The surface in question is a largely helical face of a PadR family transcriptional regulator, together with an adjoining strand. A two-helix minibinder of 65 residues lies across it. Every structure and outcome here is computed, and no affinity has been measured.

Target sequence: MNPFRHCGHSRHNWKSRGPHGHFAERAEHRHGGGRGGRRRIFDQGDLRLVVLQLISEKPRHGYDIIRAIEEKVGGAYSPSPGVVYPTLTLLEDIGHVRVTTDESARKLHEITPEGTEFLERNRESVDAIFARMAGIQQAQGQSAMPQIVRATENFNLALRMRLSRQPLTNEQANAIAAIIDQAATAVEQS

Starting binder: LDELEEKFNEAMEIPEDAVDDAVYENVDDDEEKDRIFDKAYDVFAKIYRPFYRIMRILRKLFGLQ

Folding the sequences together gives this model.
Amino acid sequence: MNPFRHCGHSRHNWKSRGPHGHFAERAEHRHGGGRGGRRRIFDQGDLRLVVLQLISEKPRHGYDIIRAIEEKVGGAYSPSPGVVYPTLTLLEDIGHVRVTTDESARKLHEITPEGTEFLERNRESVDAIFARMAGIQQAQGQSAMPQIVRATENFNLALRMRLSRQPLTNEQANAIAAIIDQAATAVEQS
Amino acid sequence: LDELEEKFNEAMEIPEDAVDDAVYENVDDDEEKDRIFDKAYDVFAKIYRPFYRIMRILRKLFGLQ
Repeated sequence: MNPFRHCGHSRHNWKSRGPHGHFAERAEHRHGGGRGGRRRIFDQGDLRLVVLQLISEKPRHGYDIIRAIEEKVGGAYSPSPGVVYPTLTLLEDIGHVRVTTDESARKLHEITPEGTEFLERNRESVDAIFARMAGIQQAQGQSAMPQIVRATENFNLALRMRLSRQPLTNEQANAIAAIIDQAATAVEQS
Repeated sequence: LDELEEKFNEAMEIPEDAVDDAVYENVDDDEEKDRIFDKAYDVFAKIYRPFYRIMRILRKLFGLQ
């Protein structure tokens, strides 16, 4: 229904507004900017295929999709909500995704048979896009010293195992955050 | 008409970026981020949908766009 919406999304990194600190210079904001993805990673229509493929693997909330994309590229890129959420609206509007509201008052996105068929018609493009994302992920690991990569992976595994075992209290979460903050400071000073 | 769509999308980025920034700076929990973004982008969609419906009509009317 709304094919030109993605043209707007592909321009999300470019704030051609006057001298008020063009938002393009802030495209790399990690958690607060919602700065759009890099055009080199996602061409016109690529994001639609990526999002739909992720939903086909399991029903997902919108923010889970942001995290999944970030993970797939090894942290090199995090799509903004202003790119992902309108894409979800588009997918719903064209009938490729159905949406329910769960008990937490959040939208859960599930692929439809029409969406599955669309992915199958575009399987080569989907595979090529995910291969490109995997290459970016590998480059992230290859740009770091092997001992740093291994230590980082060990830390991430330990954190995931801890978080998956039991819910954290606020005090426990603050303690873990303090450990991470100390490590970040020590790295910056090394 | 492409230029009009471009200007519309550029204008929509301002409130979208403001919402994104506010949520990222003030909300740590991913579930709560998602809940807020679901609601915020539903509001934005109510603006997007009629605009693109109008654009479709104009493009059909002019036959060249």

On the target, Y63, P81, G82, Y85 and P86 form a mostly nonpolar patch, bordered by basic R67, R106 and K107 and by acidic D93. Mutations are always in the binder. Each variant is compared with its parent, the best design so far.

## Variant 1

If built, would D21K/F37N/R59F be expected to beat the parent at binding?

Result: Probably not; it falls far short, with no reliable pose. Binder F37 rests against target Y63, P81 and Y85, while D21 and R59 have no steady partners. Replacing that ring with a small polar amide is the likeliest cause, though it is not tested alone.

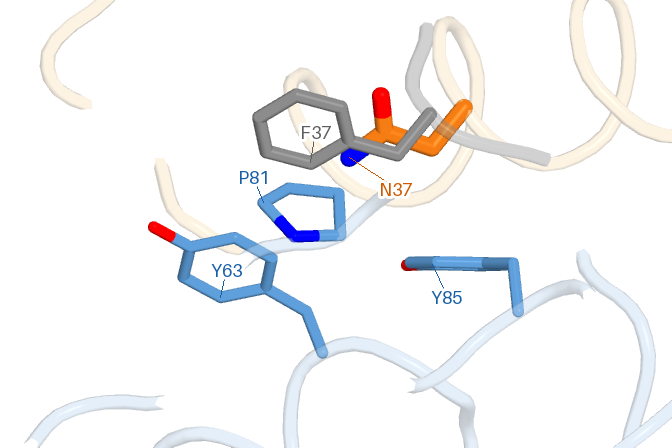
F37N beside target Y63, P81 and Y85, with the old side chain gray, the new one orange and target residues blue. Dashes in these pictures mark polar contacts in a single prediction; the text goes by what most predictions agree on, which may be fewer bonds.

## Variant 2

Does E6R/D30F/E31S retain, exceed or fall short of the parent's predicted binding?

Result: It falls well short, and no dependable complex emerges. Binder D30 and E31 form salt bridges with target R67 and R106, which neither replacement can do. E6 has no steady contact, but arginine there further reduces the binder's negative charge.

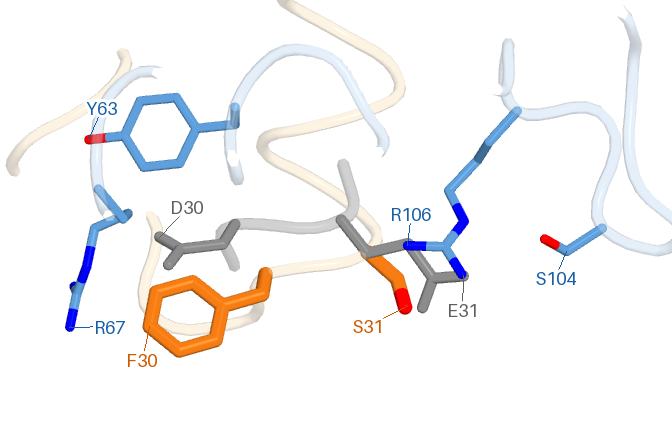
D30F and E31S with target Y63, R67, S104 and R106.

## Variant 3

Does Y24W/D30Y/R59N make a better binder in the prediction?

Result: No, a worse one. Binder Y24 hydrogen-bonds to target Y63 and packs against Y63 and P81; the bulkier tryptophan only grazes Y63 in a shifted pose. Binder Y30 still meets Y63 but gives up the salt bridge to target R67. Either loss could matter, while position 59 stays unengaged.

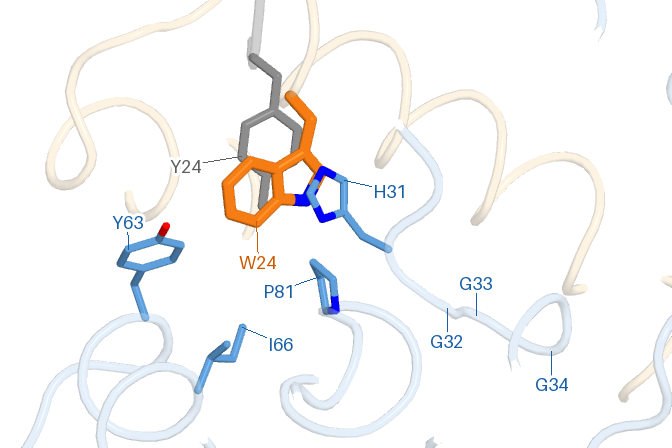
Y24W with target Y63, I66 and P81 among the residues drawn.

## Variant 4

Would D21E/Y48M/R59A be expected to outdo the parent?

Result: Probably not; it fares far worse and finds no convincing pose. None of these three binder residues has a steady target contact in the parent, so the contacts do not explain the drop.

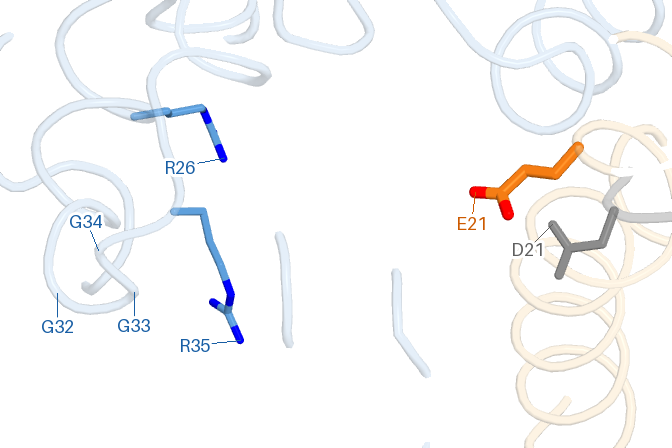
D21E with target R26, G32, G33, G34 and R35.

## Variant 5

Is E6A/E10Q/E13R predicted to match, exceed or fall below the parent's binding?

Result: It falls far below, with its placement uncertain. Of these three acids in the binder's first helix, only E13 touches the target, at K15. Removing all three and adding an arginine may suit the target's many basic residues poorly.

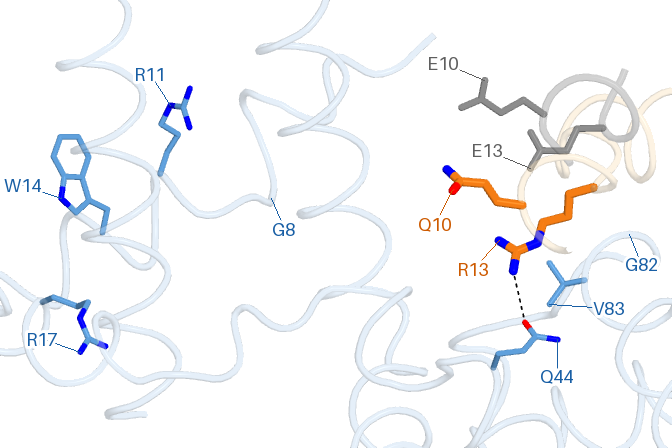
E13R and E10Q with target residues including R11, W14, R17 and Q44.

## Variant 6

Does E5I/I14T/D34H improve modelled binding?

Result: No, it is much worse, and the pose is unresolved. Binder E5 and I14 contribute little contact. D34, however, hydrogen-bonds to target Y85 and the G62 and Y63 backbone, and pairs with R106. A histidine ring may be too bulky for this enclosed spot.

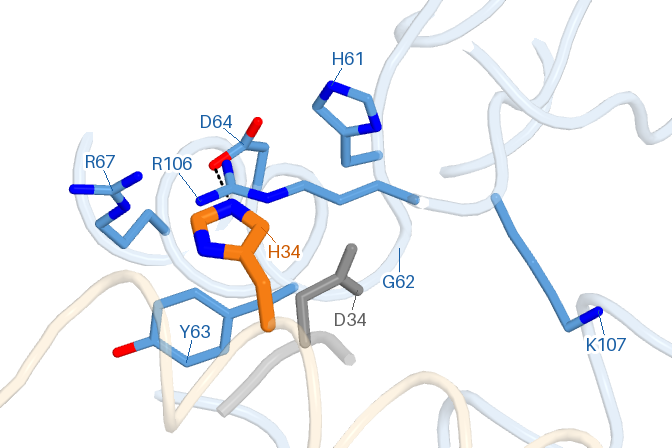
D34H with target residues including G62, Y63 and R106.

## Variant 7

If made, would N26Y/D34S/I57A be expected to bind better than the parent?

Result: Most likely, yes, and it becomes the new parent. Binder S34 keeps only the packing against target Y63, so the aspartate's polar network is dispensable here. As the pose shifts, binder D38 gains a hydrogen bond to target Y85, R35 reaches A105 and Y48 reaches P86, while the Y24 hydrogen bond and E31 salt bridge disappear.

Positions 26 and 57 make no steady contact before or after. A small serine may let the helix settle differently, but no single mutation can be credited.

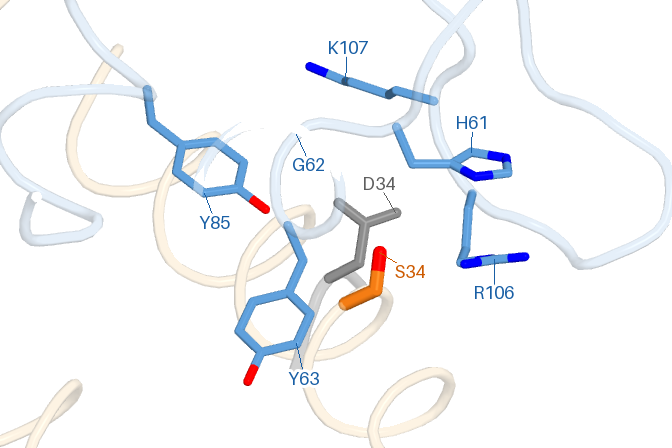
D34S with target H61, G62, Y63, Y85, R106 and K107.

## Variant 8

Does Y24N/D42Q/R49H keep, surpass or fall short of the parent's computed binding?

Result: It falls short by a wide margin. Binder N24 scarcely reaches target Y63 and misses P81. Neutral Q42 loses the salt bridge to target K107, and the shorter H49 still touches target T89 but loses those to E92 and D93. The damage may be shared across all three sites.

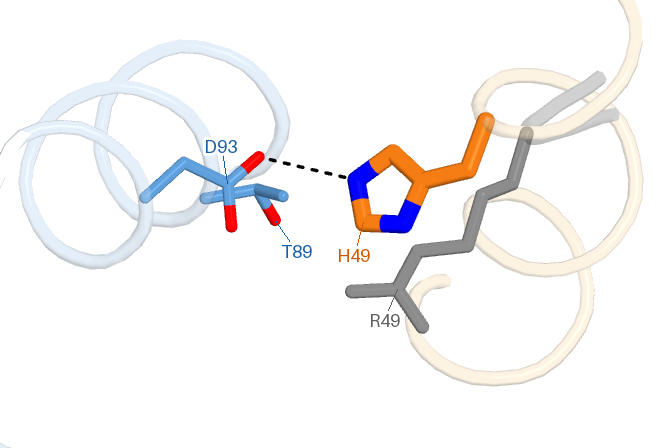
R49H with target T89 and D93, the old binder laid onto the new pose.

## Variant 9

Is the binder predicted to be better with E13Q/E16N/Y48D?

Result: No, it is about the same, and the parent stays. Binder positions 13 and 16 release target R17, and D48 gives up most of the tyrosine's packing on target P86 and T89. Meanwhile binder N16 and D20 gain contacts with target G82, and Y41 with P86, which may offset the losses.

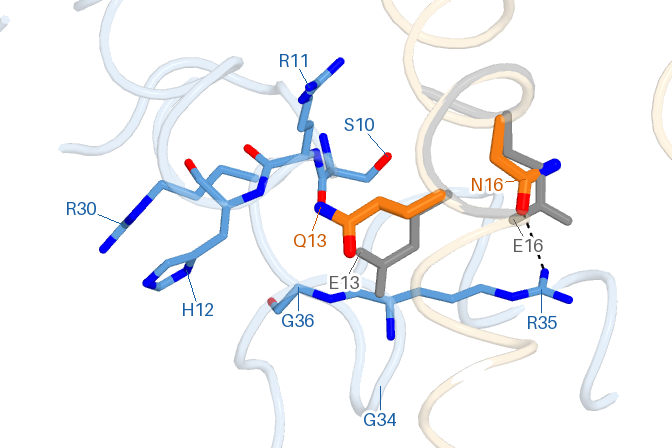
E13Q and E16N with target residues including R11, H12 and R30, the old binder laid onto the new pose.

## Variant 10

Would D17H/Y24K/K33Y be expected to beat the parent?

Result: Probably not; it trails far behind, without a trustworthy pose. The mutations remove binder D17's salt bridge to target K15 and change two residues lying against target Y63, namely Y24 and K33. Lysine at 24 seems a poor substitute for a ring on this nonpolar patch.

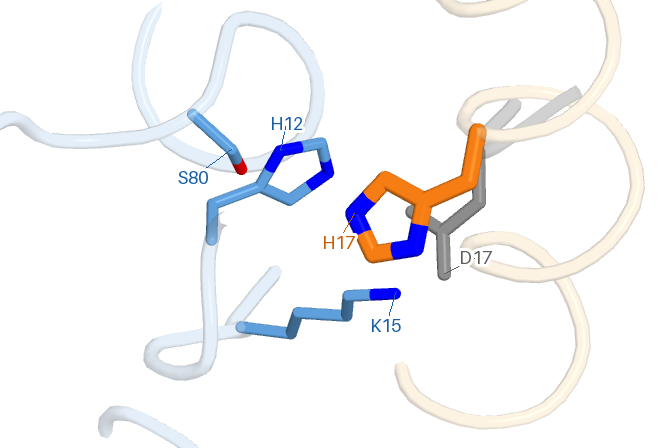
D17H with target H12, K15 and S80, the variant laid onto the earlier design's pose.

## Variant 11

Does N9Y/M12E/Y52D hold, raise or lower predicted binding?

Result: It lowers it sharply. Binder N9 and Y52 hydrogen-bond to the target backbone at R17 and G18, and Y52 also packs against P19. Afterwards Y9 only brushes target S16, and D52 has no steady partner, which plausibly explains the decline. Position 12 stays out of the interface.

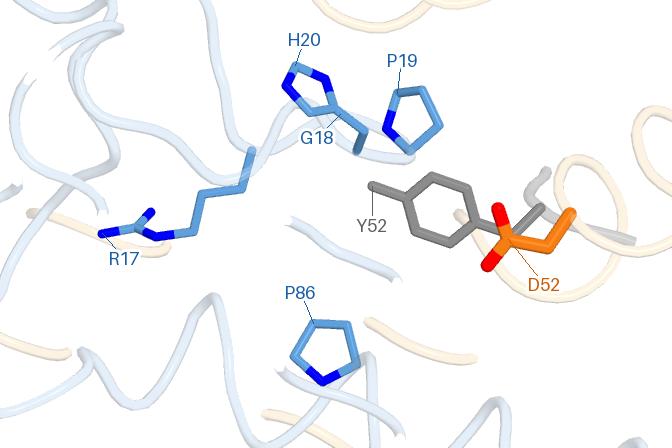
Y52D with target R17, G18, P19, H20 and P86.

## Variant 12

Does D20Y/F37M/R59Y make a better binder in the model?

Result: No, a far worse one, with no settled pose. Binder D20 lies against target P81, where tyrosine adds bulk, and R59 hardly touches target H20. Methionine keeps position 37 nonpolar but lacks a ring to set against target Y63 and Y85. With variant 1, this suggests that F37's shape matters, though neither isolates it.

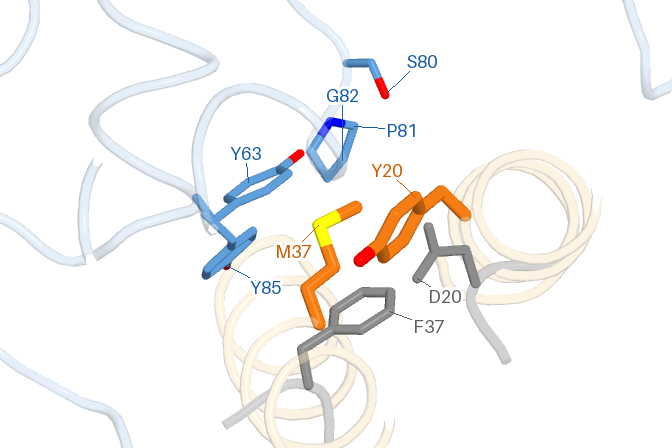
F37M and D20Y with target Y63, S80, P81, G82 and Y85.

## Variant 13

If built, would E16T/E31D/Y52F be expected to outperform the parent?

Result: Most likely, yes, and it takes over as parent. Binder position 52 leaves target G18 and P19 to pack against P86, T89 and L90 in a shifted pose. Without its hydroxyl, the ring probably suits that largely nonpolar helical surface better.

Binder D31 also forms a salt bridge with target R106, where E31 only packed, and D20 gains a hydrogen bond to the target G82 backbone. T16 gives up the salt bridge to target R17. The credit belongs to the set.

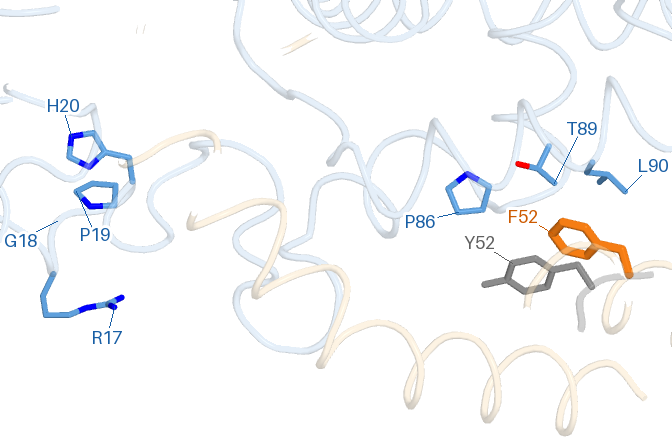
Y52F with target residues including G18, P19, P86, T89 and L90.

## Variant 14

Does Y24M/R49K/R53K retain, exceed or fall short of the parent's modelled binding?

Result: It falls short. Binder M24 preserves packing against target Y63 and P81, but K49 loses the salt bridges to target E92 and D93, and K53 loses the one to D93. The charge is unchanged, so arginine's reach and broad hydrogen-bonding head may be what this acidic edge needs.

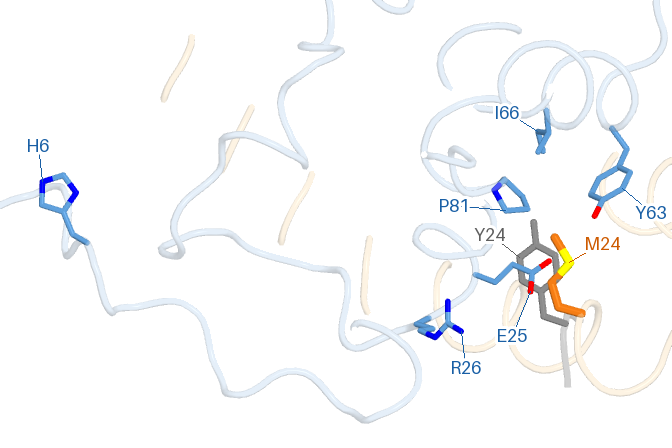
Y24M with target Y63, I66 and P81 among the residues drawn.

## Variant 15

Does K33R/Y41W/F52Y strengthen predicted binding?

Result: No, it weakens it. Binder R33 adds a hydrogen bond to target Y63, and W41 keeps the tyrosine's packing but loses its hydrogen bond to the target G82 backbone. Binder Y52 abandons target P86, T89 and L90 for P3, supporting the idea that the hydroxyl is unwelcome on that patch. New hydrogen bonds elsewhere apparently do not compensate.

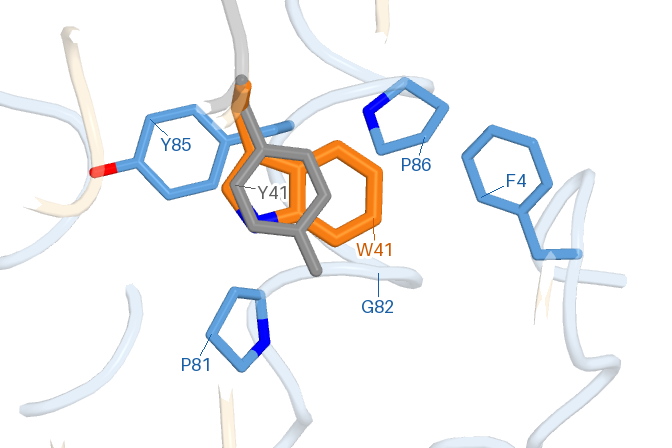
Y41W with target F4, P81, G82, Y85 and P86, the old binder laid onto the new pose.

## Variant 16

Would E5R/T16S/Y48H be expected to bind better than the parent?

Result: Probably not; it falls far behind. Binder E5 loses its hydrogen bond to target Q44, Y48 its packing on P86, and T16 its faint touch on G82. Since variant 9 tolerates aspartate at 48, losing the tyrosine may not be the whole cause. The shifted pose also pulls binder R49 from target T89 and E92.

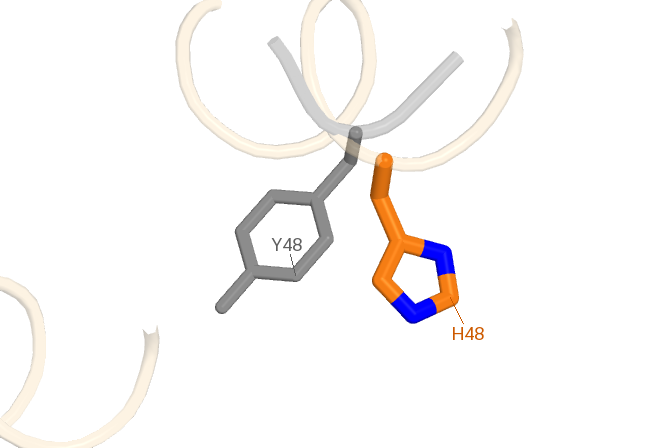
Y48H, the old binder laid onto the new pose, with no target residue close enough to be drawn.

## What the predictions favor

Variant 13 is the best design overall. It carries N26Y/D34S/I57A and E16T/E31D/Y52F, has a confidently modelled interface, and is predicted to bind far better than the starting binder.

Final binder: LDELEEKFNEAMEIPTDAVDDAVYEYVDDDDEKSRIFDKAYDVFAKIYRPFFRIMRALRKLFGLQ

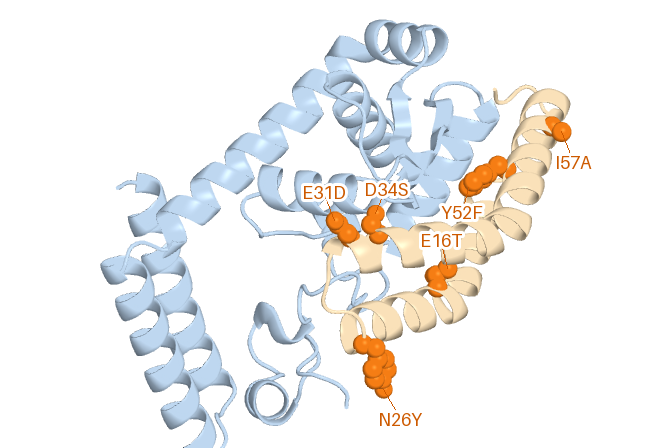
The final complex, with the target pale blue, the binder pale orange and side chains that differ from the start as orange spheres.

The predictions favor an aromatic center: binder Y24, F37 and Y41 over the target's Y63, P81 and Y85 patch, extended by F52 onto P86, T89 and L90. At binder position 34, a small serine is favored.

Around that center, they favor matched charges. Binder acids D30, D31 and D42 meet target R67, R106 and K107, while binder R49, R53 and R56 meet target D93, with R49 also reaching E92.

They disfavor variants that replace the rings at 24 or 37, enlarge 41 to tryptophan, put histidine at 34 or a polar group at 52, swap arginines 49 and 53 for lysine, or remove the acids at 30 and 42. Because every mutation comes with two others, each single-position preference remains an inference.